# Minibinder Interactions with an Akkermansia LUD Domain-Containing Protein

The target was a LUD domain-containing protein from Akkermansia.

Target sequence: MEDPLSLEQCAGRLERRGFRSFVVPDLRAAAEVMRGLVREFRPSSASYGDSMTLKDAGILDDLRSNPDIQFYDGFVPGMVREEKWEIRRQGMTADLFLTGVNAVSMEGTLHWVDMVGNRVAPVAFGPRRVILLAGSNKLVATPAEARERIRRIAPLNARRHEGFRTPCMHTGICADCNSPDRLCNIHMSIVKCFPEGRISVILMEEPGGL

Starting binder sequence: MTLDEAERLIRRLKRAGAFSPELRRLARAYLRRARRAQRRGGQEREVRRNLRWAKSMLKVAAFYEADR

None of these binders was made or tested; all structures and binding effects were predicted.

## The central face of helices 2 and 3

The first mutant, S56F in binder helix 3, was a poorer predicted binder than the starting design. S56 had rested against target F22 and formed a hydrogen bond to the backbone of target V23. With phenylalanine, the binder adopted a different pose, in which the ring met target L156, R160 and L210. The original site probably had no room for a large side chain, which also could not supply the hydrogen bond.

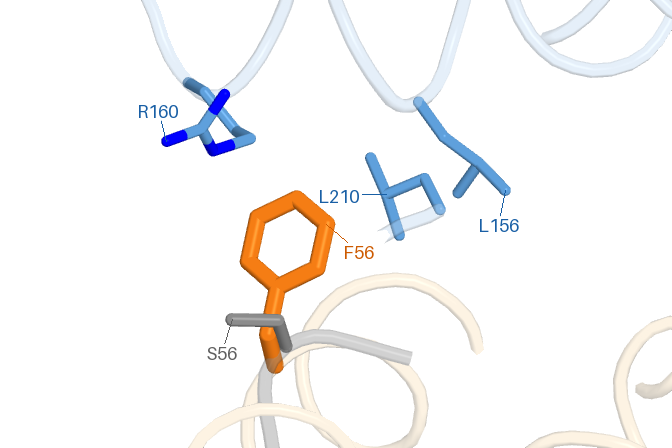
S56F with the old binder overlaid on the new pose, showing the old side chain in gray, the new one in orange and target L156, R160 and L210 in blue. Throughout, dashed lines are the polar contacts of just the one model drawn; the text counts only contacts that most of the models share.

W53V, one turn earlier in the helix, was predicted to weaken binding greatly. The tryptophan had spread across target V23, V24, P25 and E205, whereas valine reached only V23. New salt bridges from binder R45 and R52 to target D3 and E15, respectively, apparently could not make up for the lost ring surface.

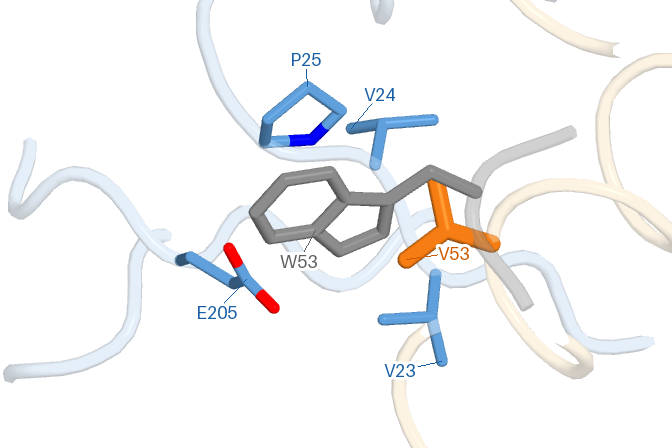
W53V beside target V23, V24, P25 and E205.

Predicted binding was also sharply reduced by V60S in helix 3. Valine had occupied a nonpolar patch formed by target F22, on a strand, and V33, G36 and L37, on a helix. Serine kept only the V33 contact, the pose shifted, and binder Y64 lost touch with target R39. A small polar group seemed ill suited to filling this space.

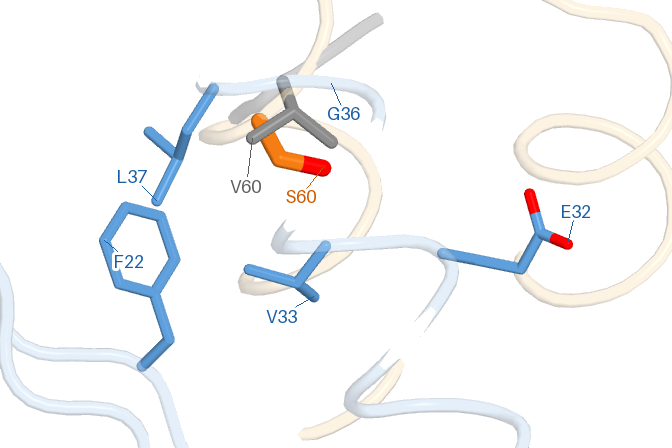
V60S among target F22, V33, G36 and L37.

In helix 2, Y30W was computed to be highly unfavorable. Tyrosine had lain against target P25, a common pairing of an aromatic ring with proline. The tryptophan mutant could not be placed reliably on the target, so a poor fit of the larger ring remained only a possible explanation.

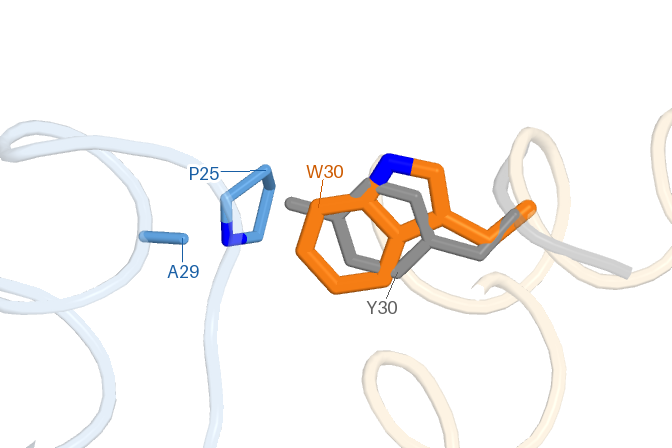
Y30W with target P25 and A29.

## The loop before helix 2 and the early part of helix 3

The loop replacement S20K was expected to give a weaker binder, so the starting design remained the current lead. Serine had only grazed target E32 and R39. Lysine put a positive charge near that same arginine, and repulsion was a likely cause of the loss.

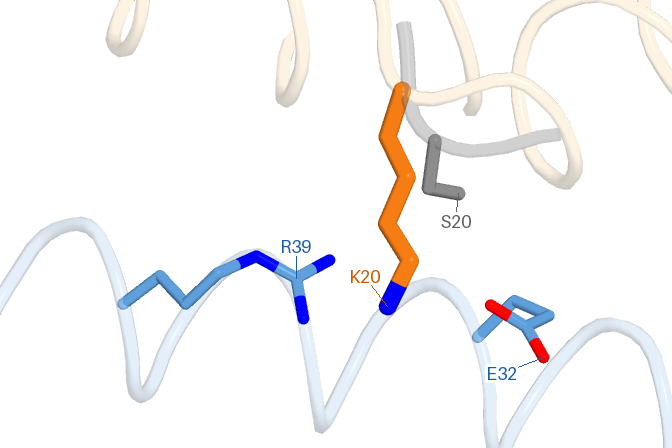
S20K near target E32 and R39.

R52L, in helix 3, was predicted to strengthen binding, and this mutant became the current lead. Both arginine and leucine lay against target E8 and V23, so the contacts alone did not explain the gain. Leucine may have offered the valine a better nonpolar partner, with less flexibility to lose on binding.

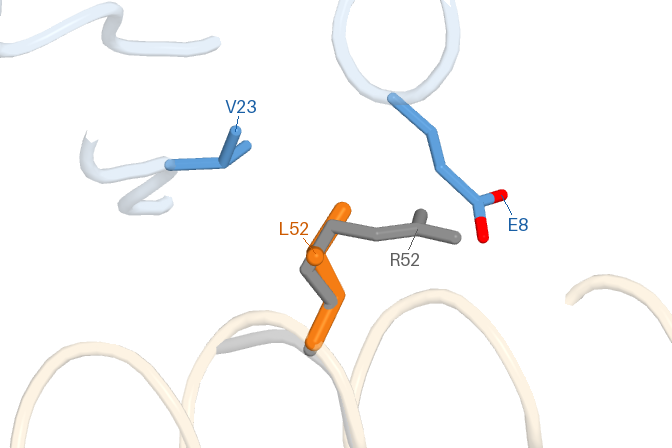
R52L beside target E8 and V23.

Back in the loop, S20T produced a much better predicted binder and joined L52 in the current lead. Threonine made only glancing contact with target G36 and R39, much as serine had with E32 and R39. Elsewhere, binder F63 gained a contact with target F22, while binder V60 lost one with target L37. The benefit may have been indirect, with the branched side chain shaping the loop and adjusting how helix 3 sat.

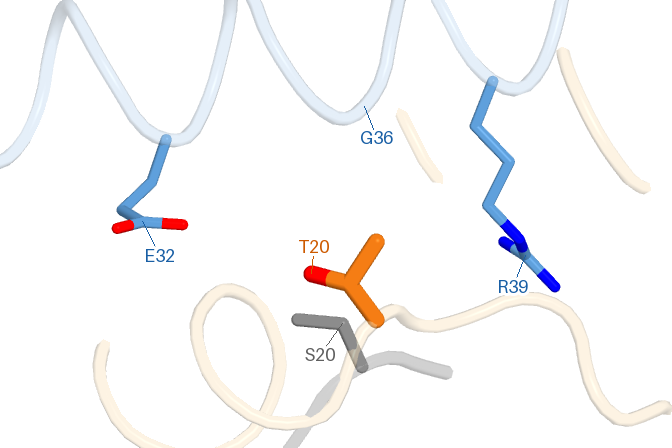
S20T near target E32, G36 and R39.

At the same position, T20Y was computed to be strongly unfavorable. Tyrosine engaged the target more than threonine had, forming a hydrogen bond to E32 and leaning on R35 and R39. However, binder V60 parted from target V33, and binder F63 from target F22. Accommodating a large ring at the edge appeared to cost more valuable packing in the center.

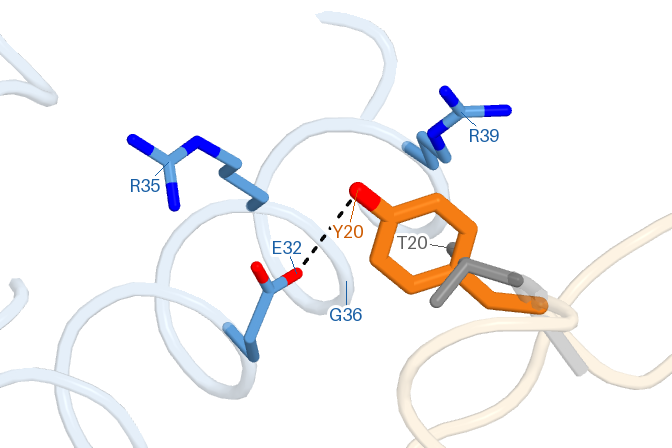
T20Y among target E32, R35, G36 and R39.

L52R restored the original arginine in helix 3, and predicted binding was greatly reduced. The target partners were again E8 and V23 for both side chains, offering no clear explanation. The preference for leucine thus held with either serine or threonine at binder position 20.

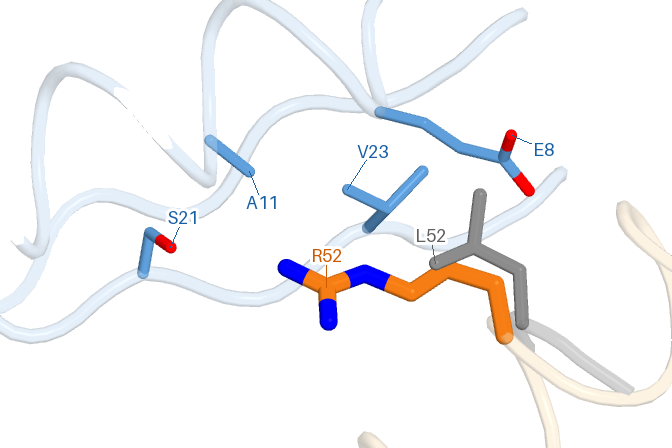
L52R with target E8, A11, S21 and V23.

The loop mutant F19Q was expected to be a far weaker binder. Neither side chain did more than brush target R39, yet contacts disappeared elsewhere: binder L26 with target A29, binder V60 with target V33, and binder F63 with target F22. The phenylalanine may have supported the binder's own structure, helping to hold both helices in position.

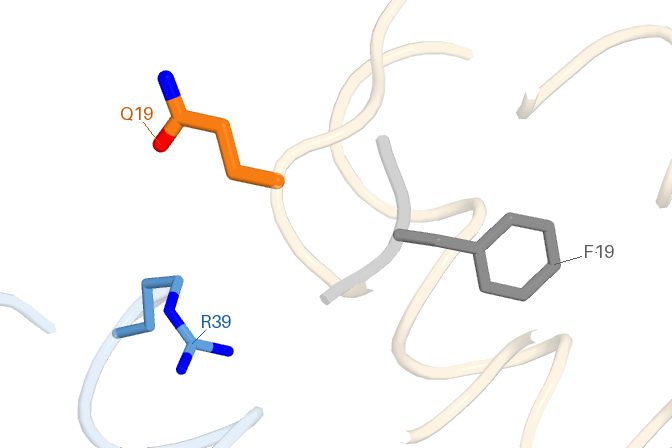
F19Q near target R39, with the old binder overlaid on the new pose.

## Along the target helix from E32 to E40

L23K, in helix 2, was predicted to weaken binding substantially. Leucine had rested against target E32, but lysine hardly reached it, despite their opposite charges. Binder M57 gained a contact with target A29 and binder D67 formed a salt bridge with target R39, while binder F63 separated from target F22. A glutamate has nonpolar carbons as well as a charged tip, and covering that surface may have mattered more than matching its charge.

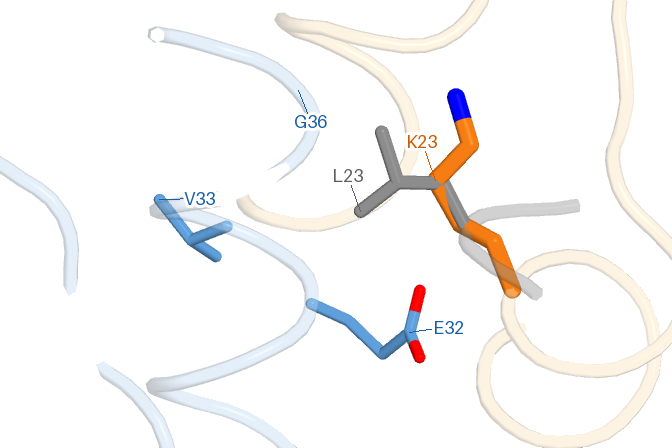
L23K beside target E32, V33 and G36.

F63D, late in helix 3, gave a much poorer predicted binder. The phenylalanine had touched target R20 and F22 on the strand and E40 on the helix, whereas the mutant had no dependable binding position. Aspartate removed the ring that spanned these elements and would have brought a negative charge near target E40; either could have contributed.

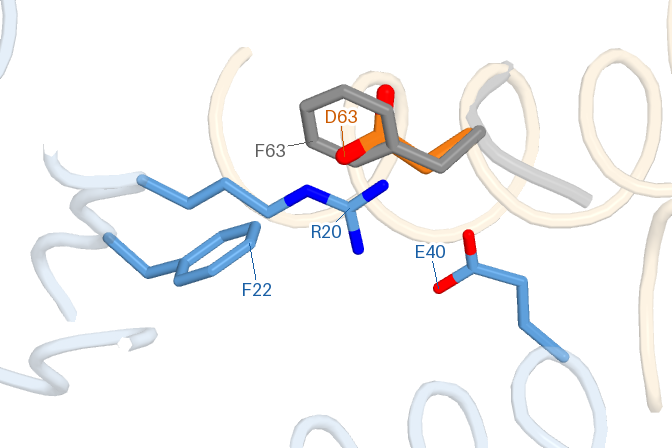
F63D overlaid on the earlier design's pose, with target R20, F22 and E40.

With V60Y, predicted binding was again greatly reduced. Valine in the current lead contacted target F22, V33 and G36, but tyrosine kept only G36, and binder F63 also lost target F22. Together with the serine mutant, this suggested a site selective for both size and character, suited to a compact nonpolar side chain.

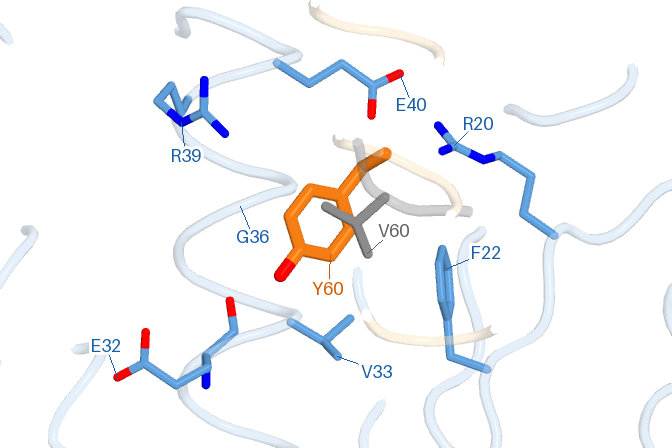
V60Y among target residues including F22, V33 and G36.

Near the end of helix 3, D67S was computed to be favorable and was carried forward with T20 and L52 in the current lead. Aspartate had placed its negative charge close to target E40. Serine only skimmed target E40 and R42, so the gain probably came from relieving repulsion, without any substantial new contact.

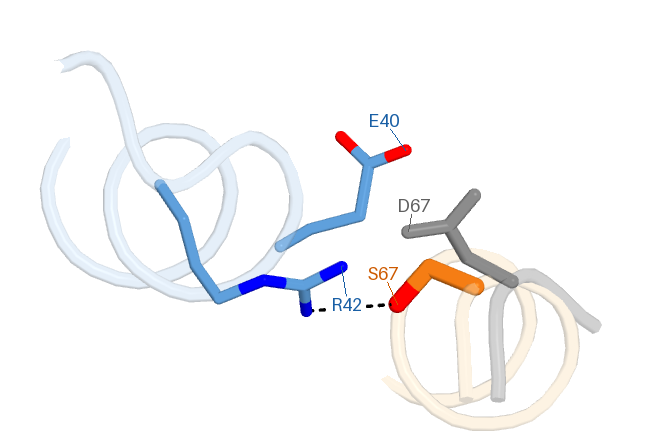
D67S near target E40 and R42.

The helix 2 mutant L23E was expected to be a much weaker binder. Where leucine had covered target E32, glutamate would have set like charges side by side, although the modelled complex was too uncertain to confirm this. Since lysine had also fared badly, loss of the nonpolar leucine was the simplest explanation for both results.

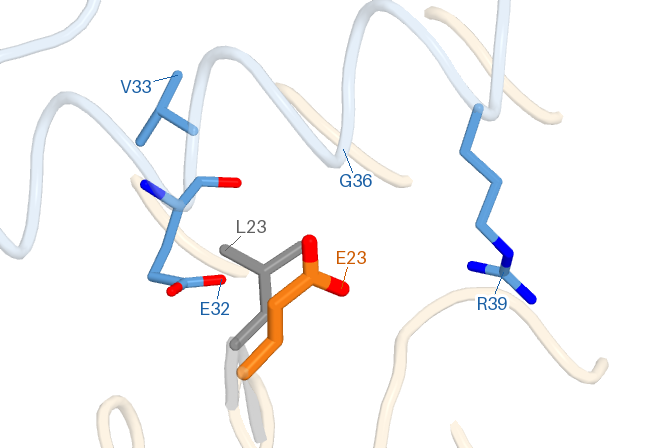
L23E overlaid on the earlier design's pose, with target E32, V33, G36 and R39.

## Helix 3 against the target's N-terminal region and strand

R48S, early in helix 3, left predicted binding essentially unchanged and was not kept. Arginine had lain against target L5 and formed a salt bridge with target E8. Serine had no consistent partner, and binder F63 also lost its contact with target E40. The salt bridge may have been worth little because water competes well for charges at the rim of an interface.

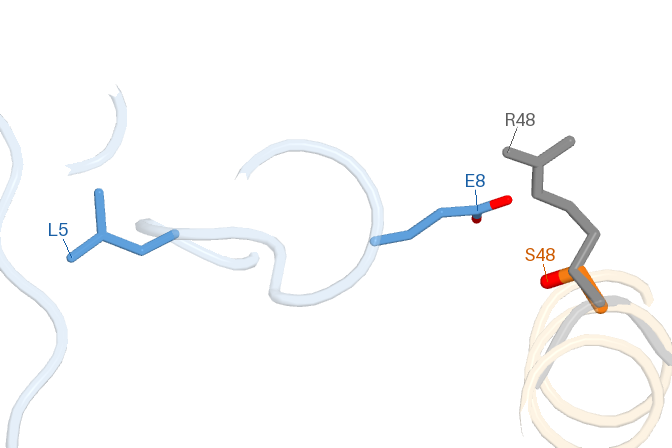
R48S beside target L5 and E8.

One turn further along, L52Y was predicted to weaken binding severely. Leucine had fitted against target E8 and V23, but the tyrosine mutant yielded no trustworthy pose from which to read contacts. Leucine had now outperformed both arginine and tyrosine, suggesting that this site suited a medium aliphatic group better than a longer side chain with a polar end.

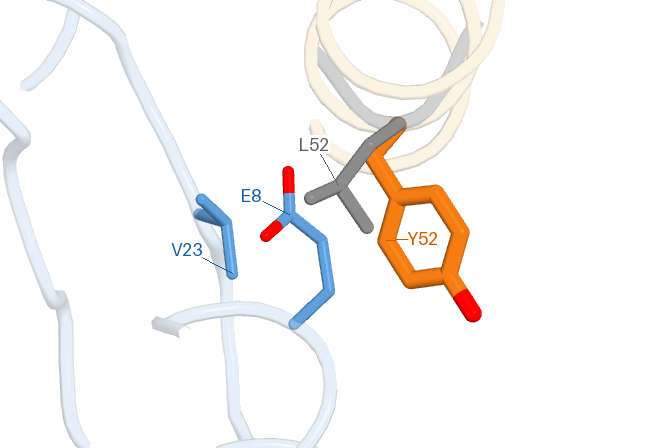
L52Y with target E8 and V23.

F63D, this time in the current lead containing S67, was once more computed to be highly unfavorable. The ring that had met target R20, F22 and E40 was gone, and the binder's placement was again uncertain. Removing the nearby negative charge at binder position 67 had evidently not made aspartate tolerable here.

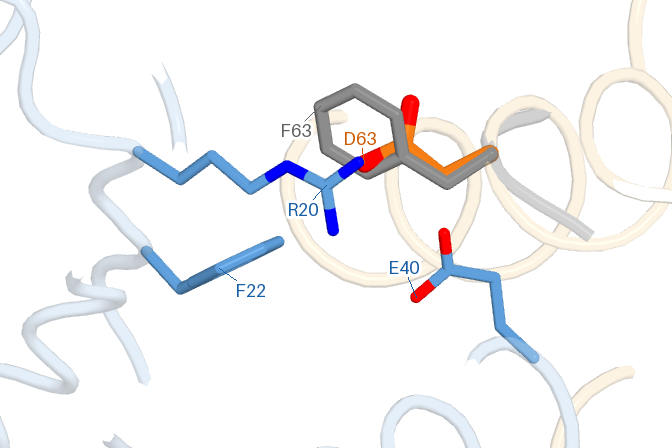
F63D superimposed on the earlier design's pose, beside target R20, F22 and E40.

## The interface as a whole

The best design combined S20T, R52L and D67S. It was a far better predicted binder than the starting design, and its interface was modelled with confidence.

Final binder sequence: MTLDEAERLIRRLKRAGAFTPELRRLARAYLRRARRAQRRGGQEREVRRNLLWAKSMLKVAAFYEASR

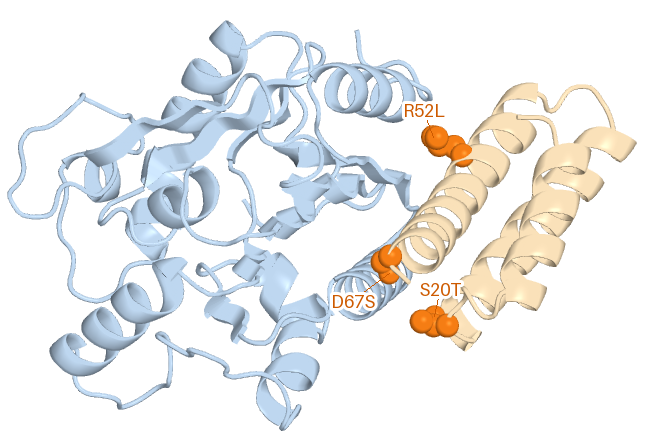
The whole final complex, with the target in pale blue, the binder in pale orange and the side chains that differ from the start as orange spheres.

The predictions favored a closely fitted, mostly nonpolar face on binder helix 3, laid across the target's R20 to V24 strand and the adjoining helix. They preferred leucine at binder position 52 against target V23, a broad tryptophan at 53 over target V23 to P25, and a small serine at 56 that could hydrogen bond to the strand's backbone. Further along, they favored a compact valine at 60 between target F22 and V33, and phenylalanine at 63 spanning target R20, F22 and E40. Binder M57, K59 and Y64 also made contacts, including a salt bridge from K59 to target E15, but these positions were never varied.

On helix 2, the models favored leucine at 23 against target E32 and tyrosine at 30 against target P25. In the preceding loop they preferred phenylalanine at 19 and threonine at 20, possibly for shaping a segment in which the backbones of binder G17 and A18 formed hydrogen bonds to target R39. At the rim, neutral serine was preferred to aspartate at 67, while the salt bridge from binder R48 appeared dispensable.

The predictions argued against placing like charges near target R39 or E40, putting charged residues at binder positions 23, 52 or 63, shrinking the side chains at 53 or 60, and introducing bulkier rings at 20, 30, 52, 56 or 60. Overall, they favored preserving the central packing over adding polar contacts around its edge.